# Side-chain replacements in a nanobody against ribonuclease VapC

The target is ribonuclease VapC from Actinomycetes.

Target sequence: MIVIDNSVLVAALVGPDPLSSAIRQRLAVEQVVAPDLIDVEAASLLRGFVRSGRLTDQQADRAVAALAAFPLERVPHARLLPGIWSLRETLTAYDATYVALAVSLGATLVTGDRRLAKGAGARCVVEVIGGR

Starting nanobody, numbered sequentially along the chain: EVQLLESGGGEVQPGGSLRLSCAASGFTFSDYVMSWYRQAPGKQREWVSVILDSGFTNYAESVKGRFTISRDNAKNTLYLQMSSLRAEDTAVYYCARDVNSLLDLGPPSWGQGTLVTVKP

All structures are predicted, and every binding outcome is computed from them rather than measured.

## CDR3 and CDR2 side chains

Replacing CDR3 leucine 102 with alanine is predicted to weaken binding relative to the starting design. Leu102 lies in a largely nonpolar pocket formed by target Ser7, Val8, Ala11, Ile23, Gly112 and Ile129. The variant has no reliable modelled position on the target, plausibly because a methyl group cannot fill that space.

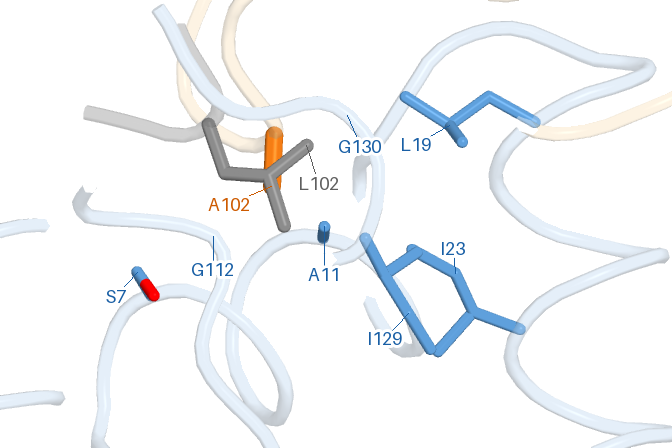
Leucine 102 to alanine near target Ser7, Ala11, Ile23 and Ile129, with the old side chain gray, the new one orange and target residues blue. Dashes in these pictures mark polar contacts in a single prediction; the discussion ignores those that don't recur across predictions.

Changing aspartate 104 to tyrosine, also in CDR3, is predicted to destabilize the complex. Asp104 forms a salt bridge with target Arg54, which a neutral ring cannot reproduce. Lost charge pairing or added bulk may be responsible, although the variant's geometry is uncertain.

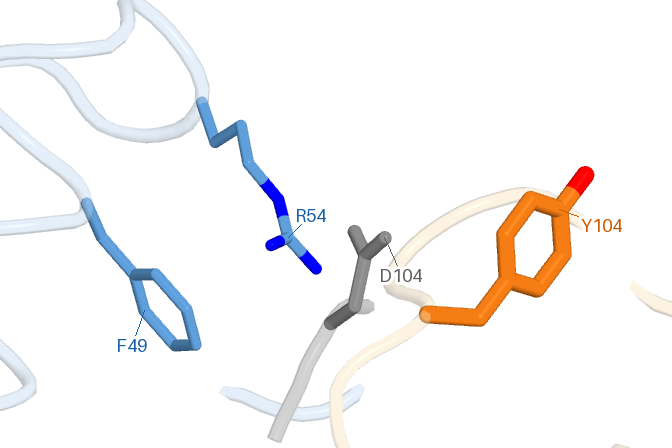
Aspartate 104 to tyrosine, with target Phe49 and Arg54.

Two CDR2 replacements, leucine 52 to threonine and phenylalanine 56 to isoleucine, are together predicted to weaken binding. Leu52 rests against target Ala22 and Ile129, while Phe56 lies along target Gln25 and Arg26. The smaller side chains probably cover less of this surface, but no dependable arrangement emerges and their effects cannot be separated.

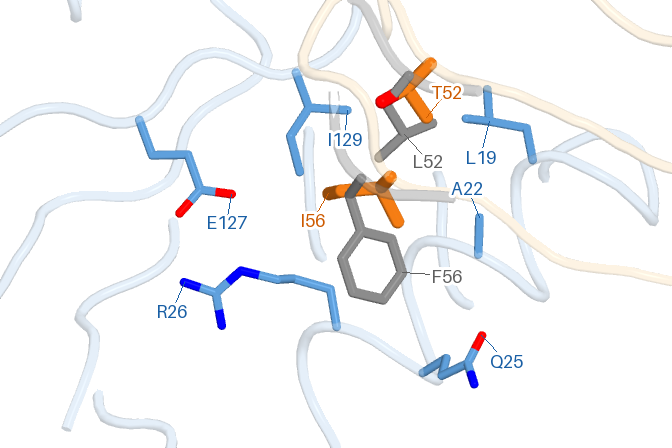
Leucine 52 to threonine and phenylalanine 56 to isoleucine, with target Ala22, Gln25, Arg26 and Ile129.

A CDR3 variant combining serine 101 to asparagine with leucine 102 to threonine is predicted to destabilize the complex. Ser101 only grazes target Gly112 and Arg114, whereas Leu102 fills the pocket. A shorter, more polar residue there is a likely cause, but the model is unreliable and Asn101 may contribute.

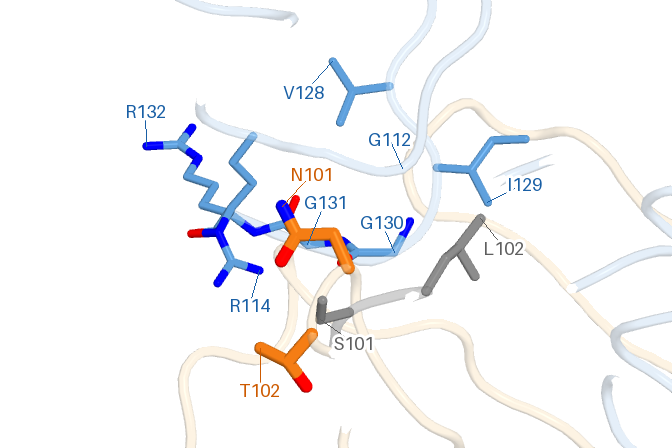
Serine 101 to asparagine and leucine 102 to threonine, overlaid on the earlier pose near target Gly112, Arg114 and Ile129.

In CDR2, aspartate 53 to arginine is predicted to weaken binding. Asp53 contacts target Ile129 and hydrogen bonds to the backbone of target Gly130. The arginine cannot be placed with confidence, but a long cationic side chain may suit this site poorly, since the target's tail ends in Arg132.

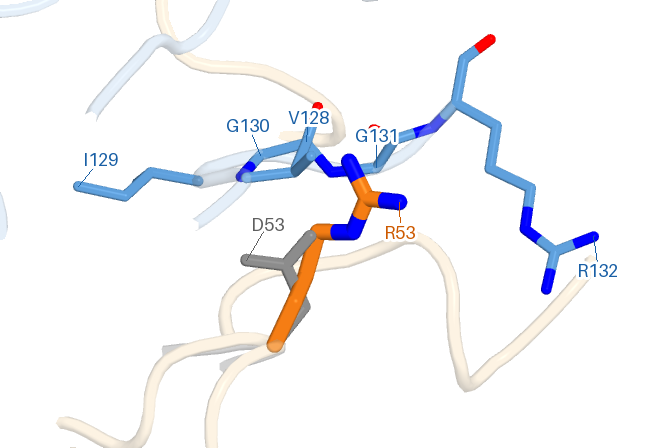
Aspartate 53 to arginine, overlaid on the earlier pose beside target Val128 through Arg132.

The conservative CDR2 replacement of leucine 52 to valine is predicted to destabilize the complex. Its contacts are uncertain, but valine may be too short to span target Ala22 and Ile129 as leucine does. The threonine tried earlier has the same short, branched shape.

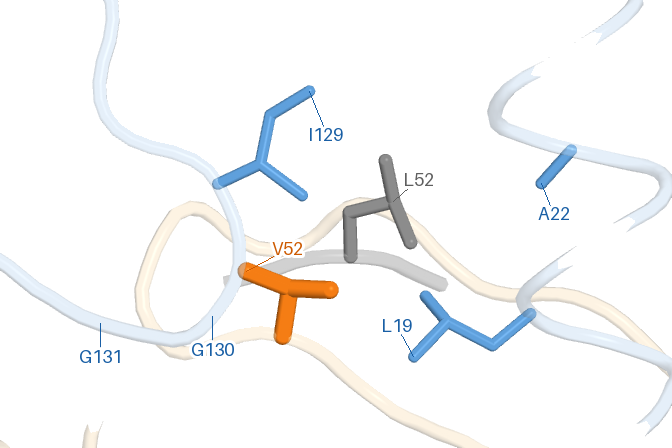
Leucine 52 to valine, with target Leu19, Ala22 and Ile129.

Serine 35 to phenylalanine in CDR1, paired with leucine 102 to arginine in CDR3, is predicted to weaken binding. Ser35 has no consistent target contact, and the variant yields no trustworthy complex. Arginine would bring charge into the nonpolar pocket and phenylalanine could crowd the nanobody's own loops, so either may be responsible.

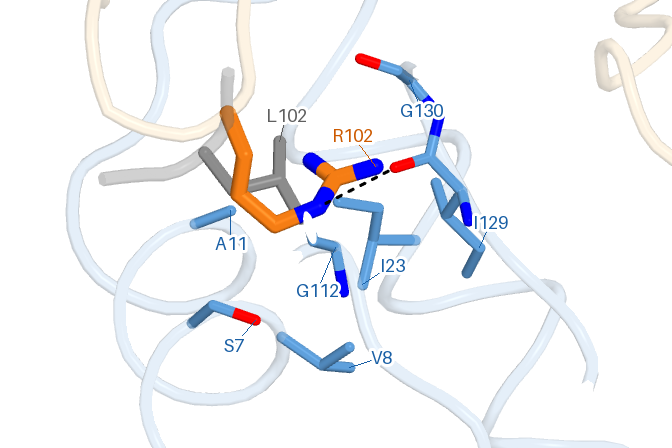
Leucine 102 to arginine, with target Val8, Ala11, Ile23 and Ile129.

Changing CDR3 leucine 105 to glutamine is predicted to destabilize the complex. Leu105 sits against the ring of target Phe49. A polar amide is presumably a poorer partner for that ring, though its placement is unresolved.

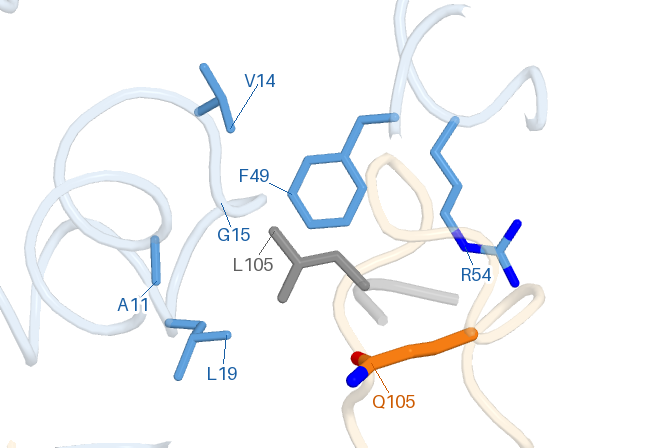
Leucine 105 to glutamine, overlaid on the earlier pose near target Val14, Phe49 and Arg54.

Leucine 102 to glycine is predicted to weaken binding, so the starting nanobody remains the best design so far. Glycine removes the side chain that reaches target Val8, Ala11 and Ile23 and may loosen CDR3. As with alanine, no convincing binding mode appears, consistent with a pocket that needs filling.

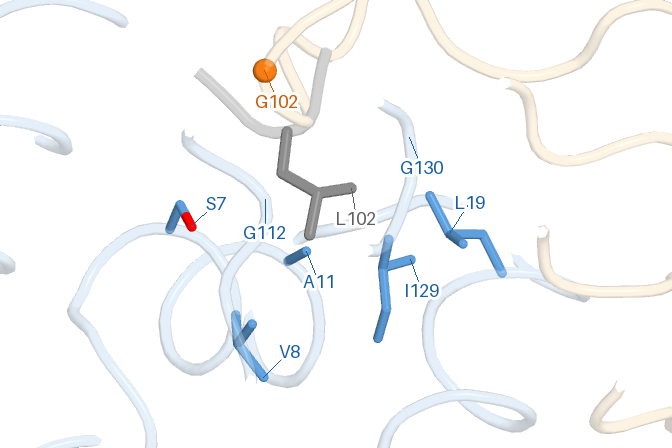
Leucine 102 to glycine, with target Ser7, Val8, Ala11 and Ile129.

## The edge of CDR2 and the start of CDR3

Asparagine 58 to glutamine in CDR2 is predicted to strengthen binding greatly, and this variant becomes the best design so far. Asn58 hydrogen bonds to the backbone of target Ser21 and touches target Ala22. Gln58 gives up that bond and lies against both residues, while nanobody Leu102 gains a backbone-to-backbone hydrogen bond with target Gly112. The longer side chain may fit this target helix better, although these modest changes do not fully explain so large a gain.

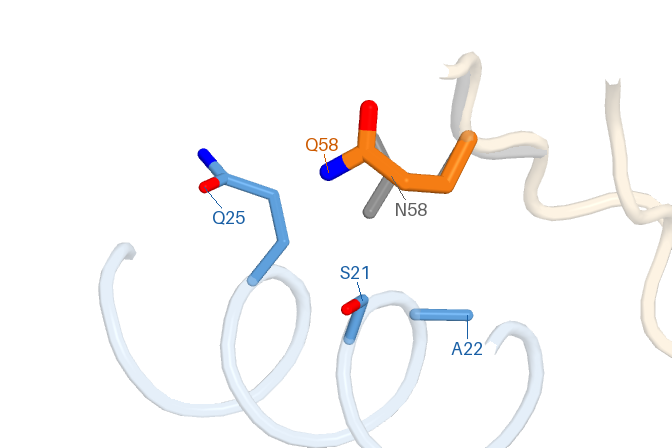
Asparagine 58 to glutamine, with target Ser21, Ala22 and Gln25.

On the Gln58 design, asparagine 100 to phenylalanine in CDR3 is predicted to destabilize the complex severely and is not kept. The backbone of Asn100 hydrogen bonds to target Arg114. The variant has no reliable geometry, but the bulky ring may disturb how the loop sits.

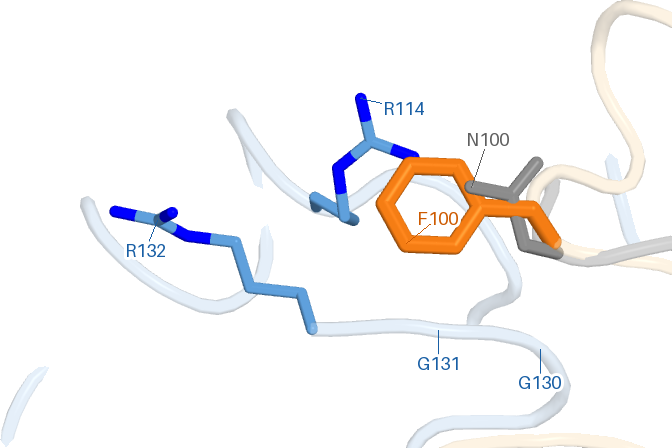
Asparagine 100 to phenylalanine, with target Arg114, Gly130, Gly131 and Arg132.

Aspartate 98 to isoleucine, at the base of CDR3, is predicted to stabilize the complex and is carried forward with Gln58. Both side chains only brush target Pro18 and Leu19, and the backbone bond between nanobody Leu102 and target Gly112 disappears, so the contacts do not explain the gain. Removing a charge beside a nonpolar patch is one possible reason.

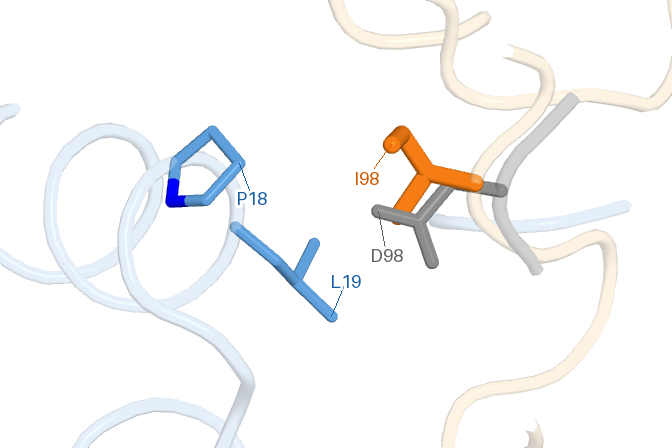
Aspartate 98 to isoleucine, with target Pro18 and Leu19.

Changing glutamine 58 to histidine is predicted to strengthen binding, making His58 with Ile98 the best design so far. Gln58 by now contacts target Ser21, Ala22 and Gln25, and histidine keeps the same partners, while nanobody Leu52 loses contact with target Ala22. The flat, less flexible ring may sit better on the helix, though the contacts alone do not show this.

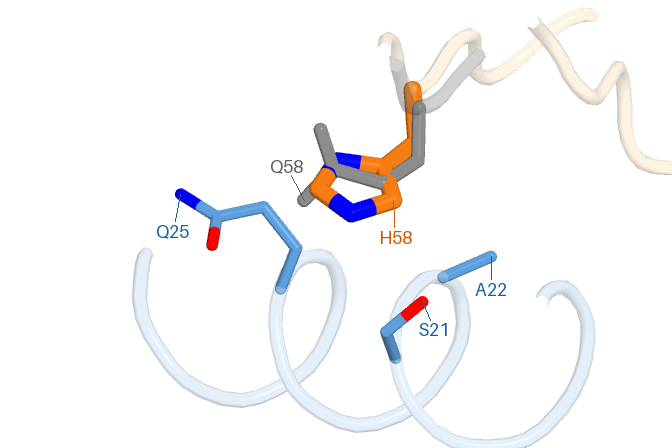
Glutamine 58 to histidine, with target Ser21, Ala22 and Gln25.

## Residues facing the target's C-terminal tail

Asparagine 100 to phenylalanine, now alongside His58 and Ile98, is predicted to weaken binding and is dropped. Asn100 here only skims target Gly130 and Gly131. In the variant the nanobody shifts, and Phe100 meets target Ser7, Ala11, Leu19, Gly112, Ile129 and Gly130, taking over much of the pocket.

Nanobody Leu102 leaves target Val8 and gains target Leu45 and Phe49, and nanobody Leu103 reaches target Val14. Meanwhile, nanobody Tyr37 and Val99 lose target Pro18 and Leu19, respectively. The ring appears to compete with Leu102, creating new contacts at the expense of a better overall fit.

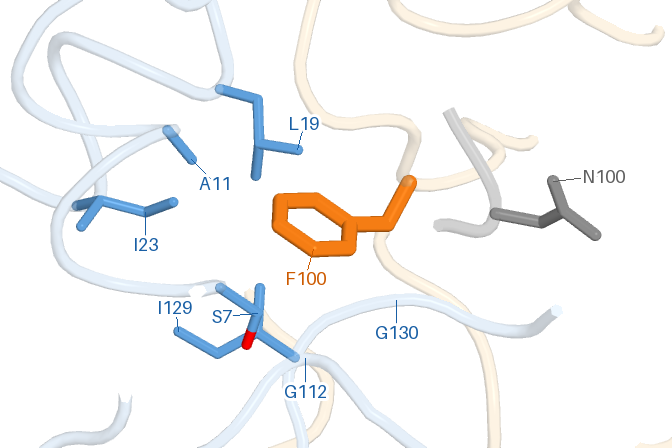
Asparagine 100 to phenylalanine, with target Ser7, Ala11, Leu19, Gly112 and Ile129.

Together, aspartate 53 to alanine in CDR2 and asparagine 100 to aspartate in CDR3 are predicted to stabilize the complex, and both are kept. Asp53 touches target Ile129 and Gly130 and hydrogen bonds to the target backbone at Gly130 and Gly131. Ala53 instead makes a backbone-to-backbone hydrogen bond with target Ile129. Where Asn100 hardly meets the tail, Asp100 lies against target Arg132, forming a salt bridge and a bond between backbones.

Elsewhere, nanobody Asp31 gains contact and a backbone hydrogen bond with target Arg114, nanobody Val33 reaches target Ile129, and nanobody Leu102 loses target Val8 and Ile23. Moving a negative charge to where it can pair with an arginine plausibly helps, but neither replacement is tested alone.

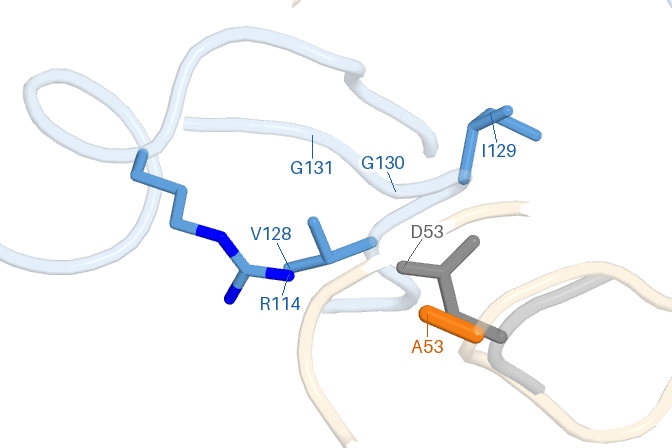
Aspartate 53 to alanine, with target Arg114 and Val128 through Gly131.

## The whole interface

The best design overall carries Ala53, His58, Ile98 and Asp100. Its interface is modelled with confidence, and it is predicted to bind far more strongly than the starting nanobody.

Final nanobody: EVQLLESGGGEVQPGGSLRLSCAASGFTFSDYVMSWYRQAPGKQREWVSVILASGFTHYAESVKGRFTISRDNAKNTLYLQMSSLRAEDTAVYYCARIVDSLLDLGPPSWGQGTLVTVKP

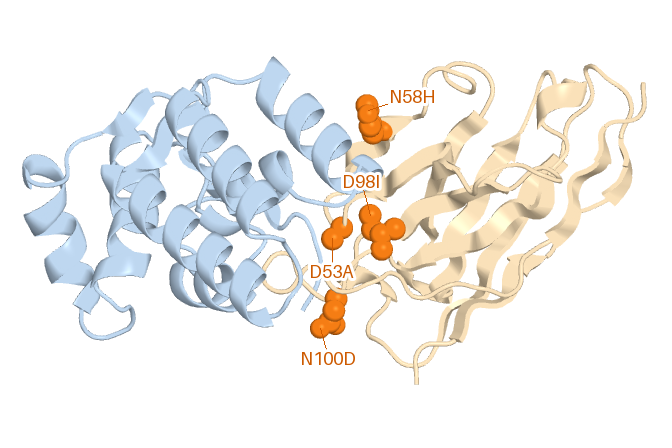
The final complex, with the target pale blue, the nanobody pale orange and side chains that differ from the start as orange spheres.

The predictions favor a hydrophobic CDR3 anchor: Leu102 in the pocket around target Ala11 and Ile129, Leu103 against target Leu45, and Leu105 against target Phe49. The target's Pro18 and Leu19 patch is covered by aromatic and aliphatic nanobody residues, including Trp47 and Val99, with isoleucine preferred to aspartate at 98. In CDR2, the favored set is Leu52 against target Ile129, with Phe56 and His58 along the target helix from Ser21 to Arg26. At nanobody position 58, histidine is preferred to glutamine, and glutamine to asparagine.

Near the target's tail, the predictions favor acidic partners for its arginines. In the final model, nanobody Asp31 pairs with target Arg114, and nanobody Asp100 and Asp104 pair with target Arg132. The small Ala53 bonds to the tail through its backbone, though it is supported only in combination with Asp100.

In the nanobody, the predictions argue against shortening Leu102 or Leu52, and against arginine at 53, phenylalanine at 100, tyrosine at 104 and glutamine at 105. Polar or charged residues at 102 also look unfavorable, although they appear only in paired replacements.